The target was the HEPN AbiU2-like domain-containing protein from Tamilnaduibacter salinus.

Target sequence: MSWILTKHSLQVTLFMTLGRVFDIDGDSFSIDDLLKTCIEEIQSFSKEKLRERRLAESDDQVEPEWMPDFILRADEIEQVDFQKLRSEVGKHRRIFEENYKPIRHKLFAHSDKEHLEDRSSLWSSTNIGELESILWFLYDLQQTLFDAYNNGKRPFLKGRKPNFDFYEDDFGRLLDQIKGT

Starting minibinder sequence: MSDDDDDDSTSDSRFPRKLRALELNVELASFLIEAIEGGADPEDPEEVLERQLEYVARAKAFLR

A model of the two together, with the target as the first chain:
Amino acid sequence: MSWILTKHSLQVTLFMTLGRVFDIDGDSFSIDDLLKTCIEEIQSFSKEKLRERRLAESDDQVEPEWMPDFILRADEIEQVDFQKLRSEVGKHRRIFEENYKPIRHKLFAHSDKEHLEDRSSLWSSTNIGELESILWFLYDLQQTLFDAYNNGKRPFLKGRKPNFDFYEDDFGRLLDQIKGT
Amino acid sequence: MSDDDDDDSTSDSRFPRKLRALELNVELASFLIEAIEGGADPEDPEEVLERQLEYVARAKAFLR
């Protein structure tokens, strides 16, 4: 009995979390809000701001010898780069909404016996591999944005999705990468 | 441990805080998928509850 309730609670929390991440409502965190911020604050991604941030990380504020070459090799990041990312996020958001929003509704609205079989079937039949693929995308996105802001790299996704057979075996490596920061 | 508390330059932009929020949500989603997939041993309901409480506590720390 408690296993069903426990798993239900984890599933509800997971789909609420993904729903927030992909939500475009203005008042809570979402990826789209983050990318709008990148566009609105495009000057923060300039070479000048990159240099300022790297100098501020040092207590002595002395420019290291590597700095001029680092800034020279940095990219000119433009608003269109983030608009392309918004389009890619939109594709994944639509996949999530089409496939998982109905599941979230069932998990949220009903916790009685009538819906337990439906929830188990939906979870087991469709979706762990796609959810893991969504996590790979999100991880790639956050690393891409990190590199744009901290290393001056144009924000291009790697573009590869993991093989699901490989991904099922290597989910622990993904978690290690996330936790290693 | 990194000492990140003294960061005047990052307070000029909203980006670092929003990126951190994304990172925490991805970490939470990863833990939740792992917990759901790994399953609790059906023979030990108390262990399942303890693991759920641990993951919920991590989620609450992120969500405040």

All structures and binding changes described here were predicted by computation, not observed in experiments.

The first trial made two replacements in the binder, E37L and D44E, and the variant was expected to bind on par with the reference, the best design so far and here the starting one. Leucine removed a negative charge near the target's E132 but only grazed its W123, while the new glutamate hardly reached its W3. Neither found a substantial partner, and neither was kept.

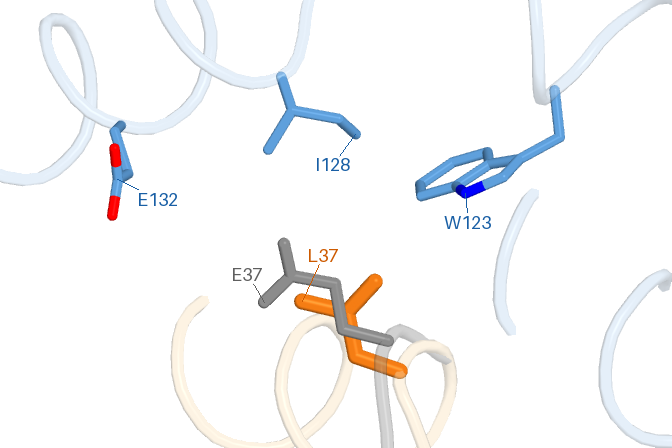
E37L beside the target's W123, I128 and E132, with the old side chain gray, the new one orange and target residues blue. Dashes in these pictures mark polar contacts in a single prediction; some don't hold up in repeat predictions, and the text doesn't count them.

The predicted effect of A29L and I33Y in trial 2 was stronger binding. In the binder's first helix, the small A29 had scarcely reached the target's L14, L18 and L135, whereas leucine nestled against all three and T17. Tyrosine gave up isoleucine's contact with the target's L14, kept L135, and added L131 and a hydrogen bond to E132. Filling a hydrophobic gap and pairing a hydroxyl with a carboxylate could both have helped, and their shares could not be separated. This variant became the reference.

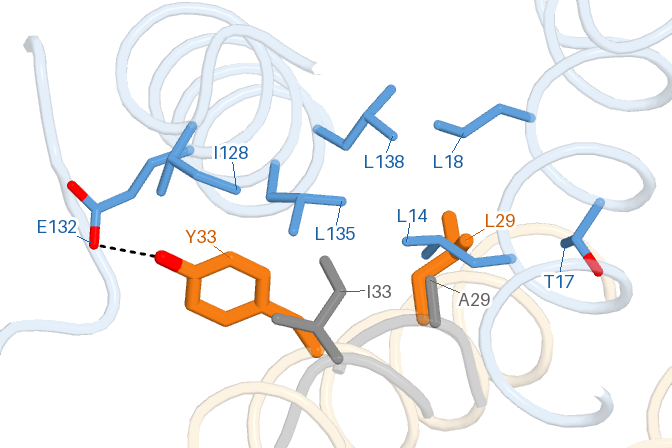
A29L and I33Y among the target's L14, T17, L18, E132 and L135.

Once P16M and L32H were made in trial 3, the predicted interaction was undermined. Methionine met the target's Y149 as proline had, and histidine kept leucine's partners, the target's L10, T13 and L14, but the binder settled differently. A polar ring may have suited that largely nonpolar patch poorly, although losing the rigid proline could also have mattered.

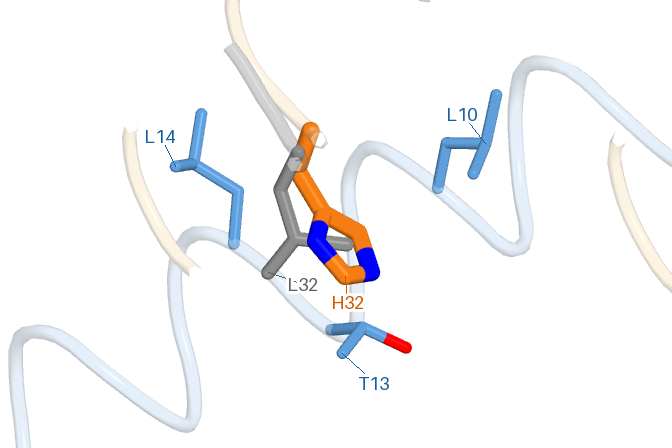
L32H against the target's L10, T13 and L14.

With F15Y in place in trial 4, the binder matched the reference in predicted binding. The ring stayed among the target's L34, C38, F45, L145 and Y149, and its new hydroxyl bonded to the backbone of L145. That bond perhaps only repaid the cost of taking a polar group out of water. The reference kept phenylalanine.

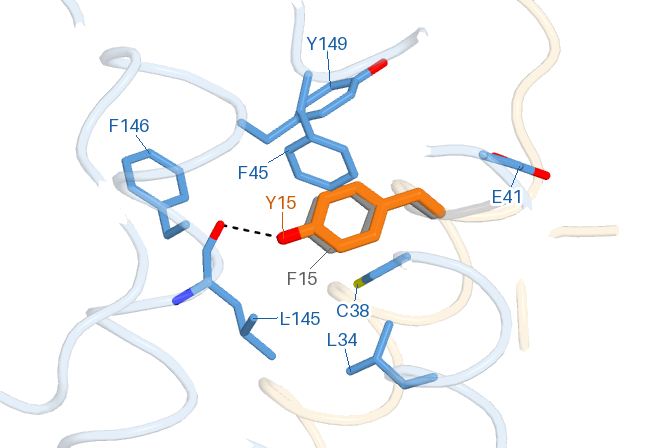
F15Y surrounded by the target's L34, C38, F45, L145 and Y149.

In the L22Q and I36N variant of trial 5, the binder's modelled hold on the target was weaker. Glutamine hydrogen-bonded to the target's F29 backbone and still met I31 and L34, but lost leucine's packing with F29, L141 and Q142. Asparagine retained the target's W123 but let go of L10 and Q11, and the binder moved. Polar amides were probably poor substitutes for hydrophobic bulk at one or both sites.

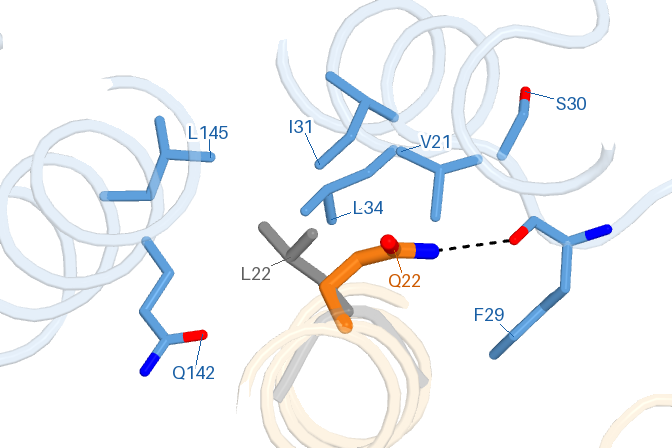
L22Q near the target's F29, I31, L34 and Q142.

Trial 6 introduced L29Y, which was expected to bind far more weakly than the reference. Tyrosine left the target's L135, reached V21 and L138, and hydrogen-bonded to the T17 backbone. Yet the binder was displaced, and its L22, L28 and L32 each lost a contact. A space that accommodated leucine was apparently too tight for the long, rigid ring.

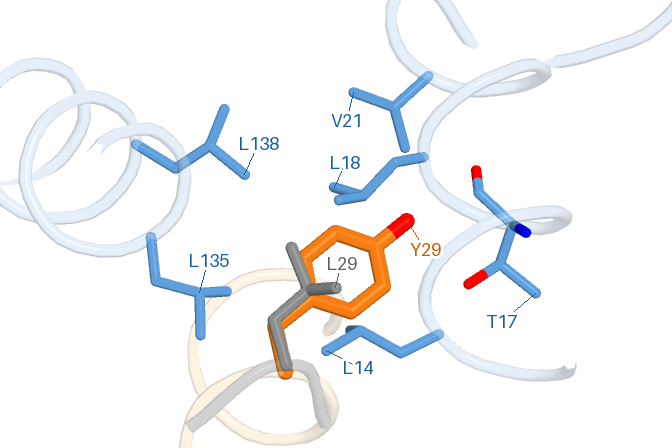
L29Y among the target's L14, T17, L18, V21, L135 and L138.

The predicted effect of S13T in trial 7 was neither stronger nor weaker binding, so serine stayed. In the loop before the binder's first helix, it had hydrogen-bonded to the target's E41, while threonine found no lasting partner. Such a bond, competing with water, may have been worth little.

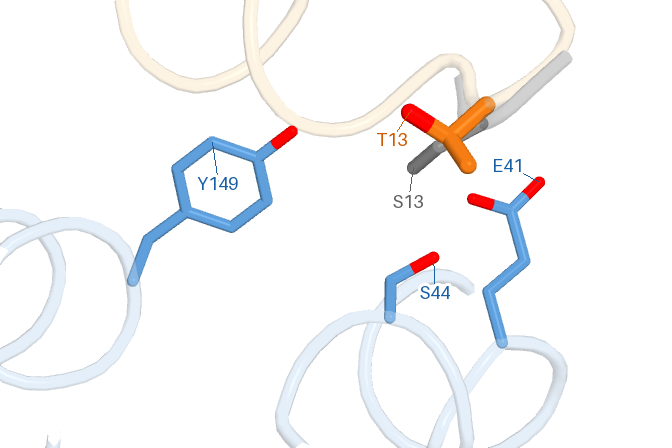
S13T near the target's E41, S44 and Y149.

Once F15Y and L32Y were combined in trial 8, the computed interaction was weakened. The binder's Y15 again bonded to the target's L145 backbone, and its Y32 met the same L10, T13 and L14 as leucine had. However, the binder shifted, and its L28, P45 and V48 lost contacts. Since F15Y alone had been neutral, L32Y was the likelier cause, perhaps because its ring crowded the helices apart.

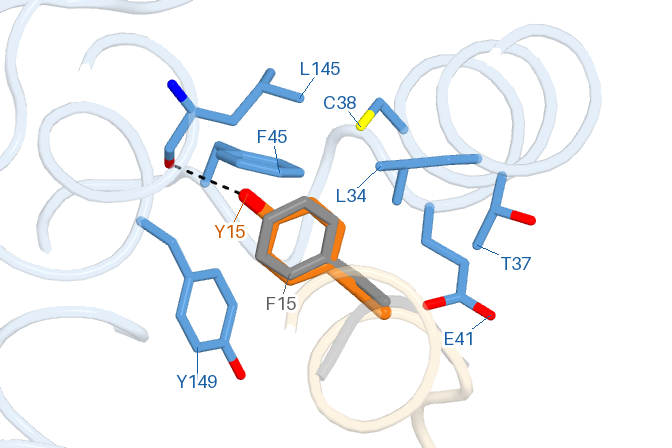
F15Y beside the target's L34, C38, F45, L145 and Y149.

With S11F and E34N in place in trial 9, the binder was predicted to match the reference, and neither was retained. Where the loop serine had no regular partner, phenylalanine lay against the target's T37, E41, S44, F45 and Y149. Position 34 exchanged the target's Y167 for F164. Meanwhile the binder's K18, L22 and V26 each lost a contact, which may have offset the added surface.

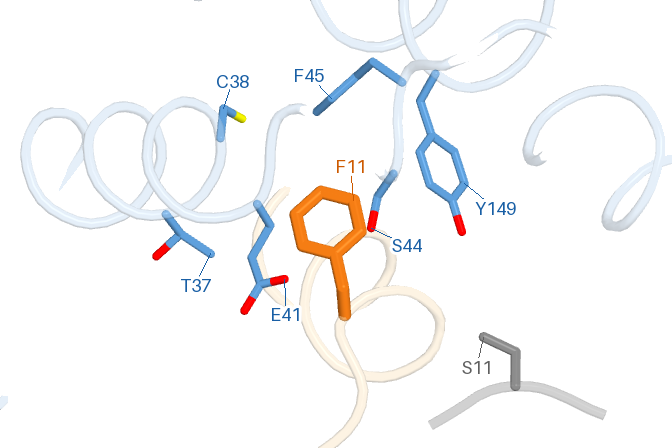
S11F near the target's T37, E41, S44, F45 and Y149, with the old binder laid onto the new pose.

In the V26E variant of trial 10, the predicted hold on the target was far weaker. Valine had rested against the target's L138 and Q142. Glutamate lay against Y139 instead, in a rearranged complex where the binder's K18, L22 and N25 lost contacts. The cost of burying a charge beside a leucine plausibly forced the move.

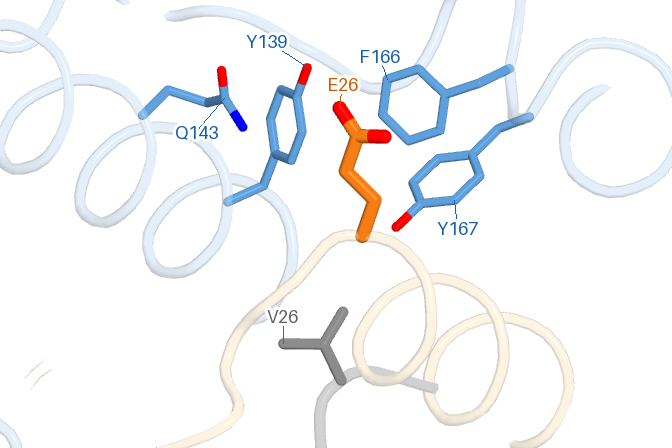
V26E near the target's Y139, Q143, F166 and Y167, with the old binder laid onto the new pose.

The R14Q variant of trial 11 was expected to bind about as well as the reference, which stood. Glutamine lost arginine's salt bridge to the target's E41, but the backbone hydrogen bond to that residue survived. The charge pair therefore seemed dispensable.

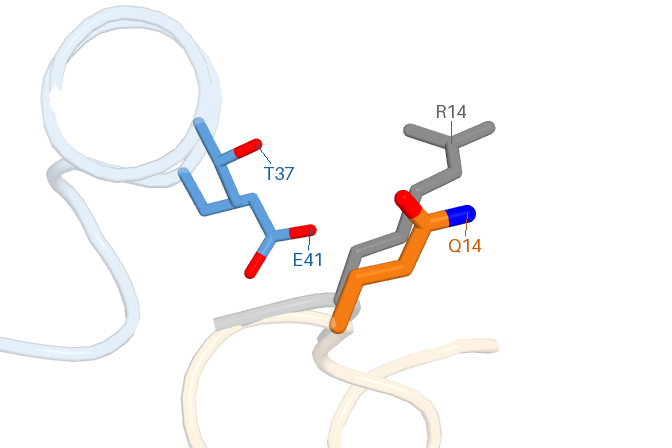
R14Q beside the target's T37 and E41.

The modelled effect of L19V in trial 12 was no real change in binding, and leucine was retained. It had leaned on the target's L145 and F146, which the shorter valine only brushed. Close packing here was apparently not essential, at least with a nonpolar substitute.

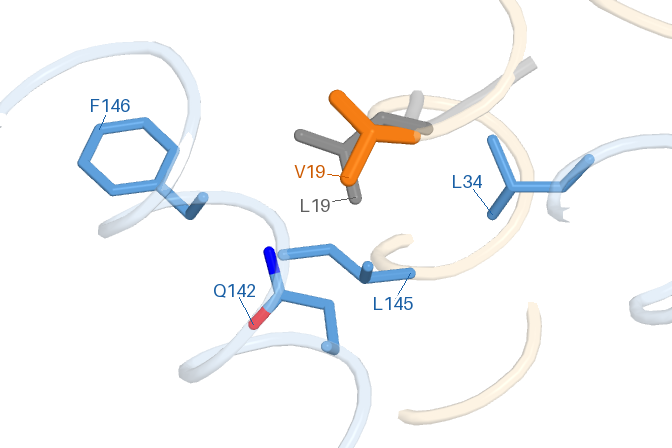
L19V facing the target's L34, Q142, L145 and F146.

Once R20K and V26A were made in trial 13, the modelled interaction was undermined. Neither arginine nor lysine at position 20 engaged the target consistently. Alanine lost the target's Q142 and hardly reached L138, and as the binder repositioned, its L28, L29 and P45 lost contacts. The missing valine bulk was the more plausible cause, though it was not tested alone.

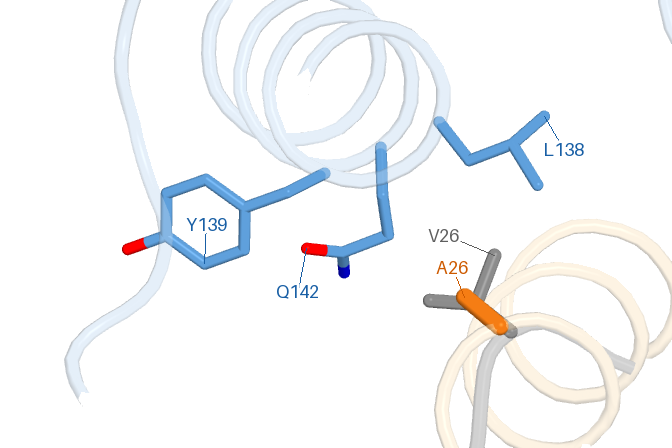
V26A facing the target's L138, Y139 and Q142.

With S11D and L19D in place in trial 14, the binder was predicted to underperform the reference by a wide margin. No reliable bound arrangement emerged, so the new contacts could not be read. Aspartate 19 would have brought a charge to the target's nonpolar L145 and F146, and aspartate 11 added another to an already acidic loop near the target's E41. Either could have been responsible.

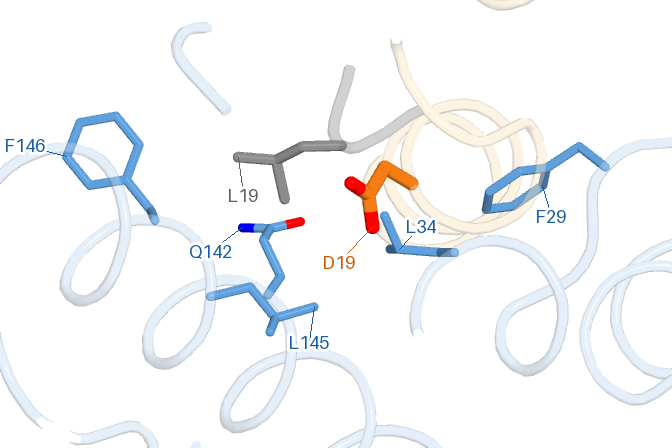
L19D near the target's L34, Q142, L145 and F146, with the variant laid onto the earlier design's pose.

In the S13R variant of trial 15, the computed hold on the target was unchanged, as was the reference. Arginine lost serine's hydrogen bond to the target's E41 and formed no stable salt bridge in return. As with threonine, this loop position seemed to matter little.

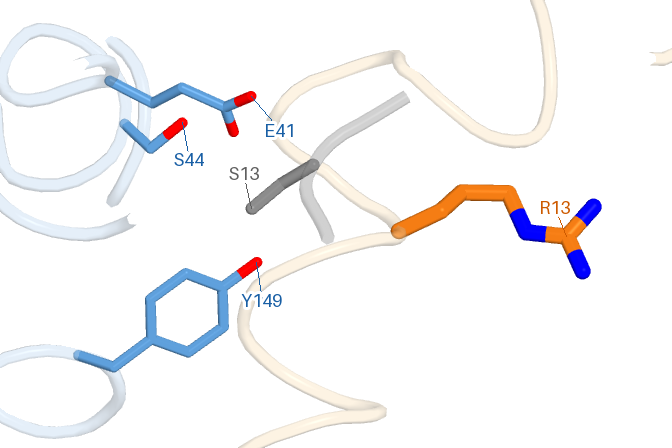
S13R near the target's E41, S44 and Y149.

Trial 16 made V48I, which was expected to bind on par with the reference. In the binder's second helix, isoleucine kept valine's contacts with the target's W3 and L10 and added T6. The extra carbon fitted but brought no evident benefit, and valine remained.

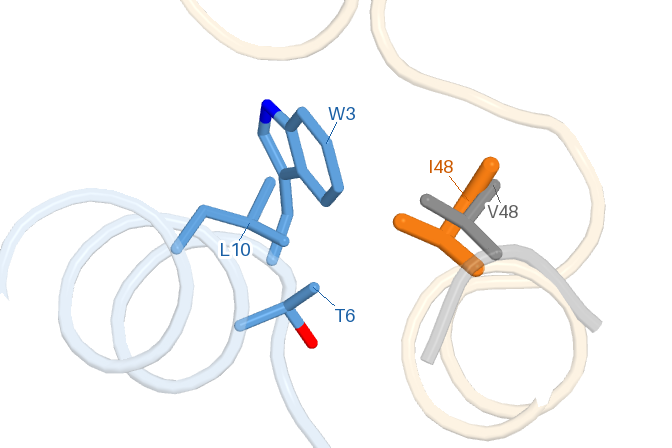
V48I against the target's W3, T6 and L10.

The predicted effect of Q52M in trial 17 was stronger binding. Glutamine, also in the second helix, had hydrogen-bonded to the target's S9 and T13. Methionine surrendered both bonds while still lying against L10 and T13. A flexible nonpolar side chain probably covered this patch at a lower cost in shed water than the amide. This variant became the reference.

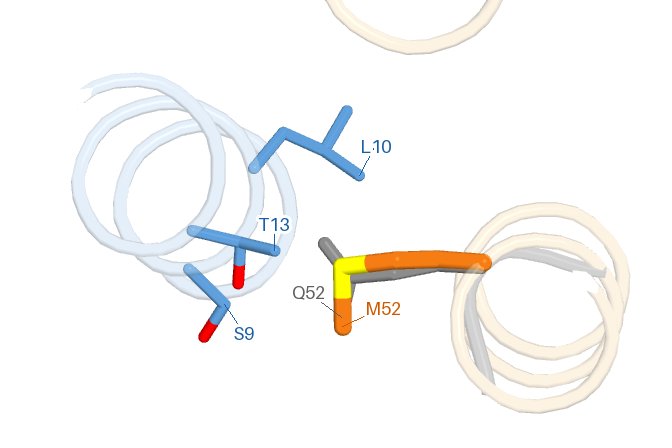
Q52M beside the target's S9, L10 and T13.

Once F31R and E34R were made in trial 18, the predicted interaction was weakened. Phenylalanine had lightly touched the target's L10, and its replacement found no partner. Arginine 34 formed a salt bridge with the target's E168 where glutamate had been unengaged, but the binder's V48 lost the target's L10 and its M52 lost T13. Looser packing by the second helix may have outweighed the new charge pair.

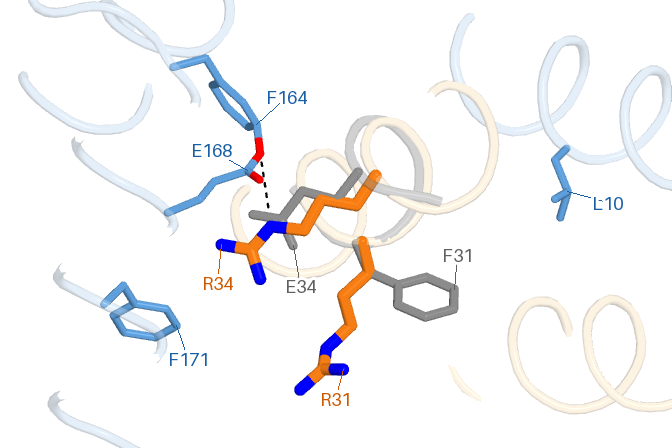
F31R and E34R with the target's L10, F164, E168 and F171.

The best design overall was that of trial 17, carrying A29L, I33Y and Q52M. It was predicted to bind far better than the start, with a confidently modelled interface.

Final sequence: MSDDDDDDSTSDSRFPRKLRALELNVELLSFLYEAIEGGADPEDPEEVLERMLEYVARAKAFLR

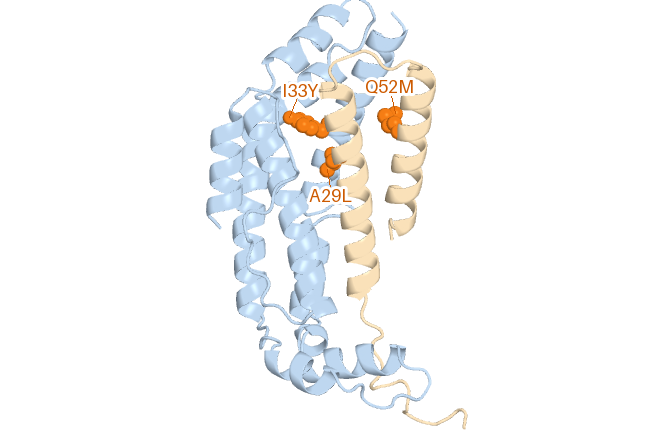
The whole final complex, with the target pale blue, the binder pale orange and the side chains that differ from the start as orange spheres.

Taken together, the predictions favored a well-fitted hydrophobic face along the binder's first helix. That meant an aromatic ring at position 15 for the target's L34, F45 and Y149, leucine at 22 for its F29 and I31, and valine at 26 for its L138. It continued with leucine at 29 for the target's L14, L18 and L135, leucine at 32 for its L10 and T13, and isoleucine at 36 for its L10 and W123. Tyrosine suited position 33, where it could reach the target's E132, although its support, like that for leucines 22 and 32 and isoleucine 36, came from paired replacements. In the second helix, methionine was preferred over glutamine at 52, and either valine or isoleucine served at 48.

The predictions argued most clearly against a negative charge at binder position 26 and a bulky tyrosine at 29. More tentatively, they disfavored alanine at 26, aspartate at 19, polar rings at 32 and amides at 22 and 36. Positions 13 and 14 tolerated change, and added hydrogen bonds or salt bridges brought no predicted gain where they came at the expense of nonpolar packing.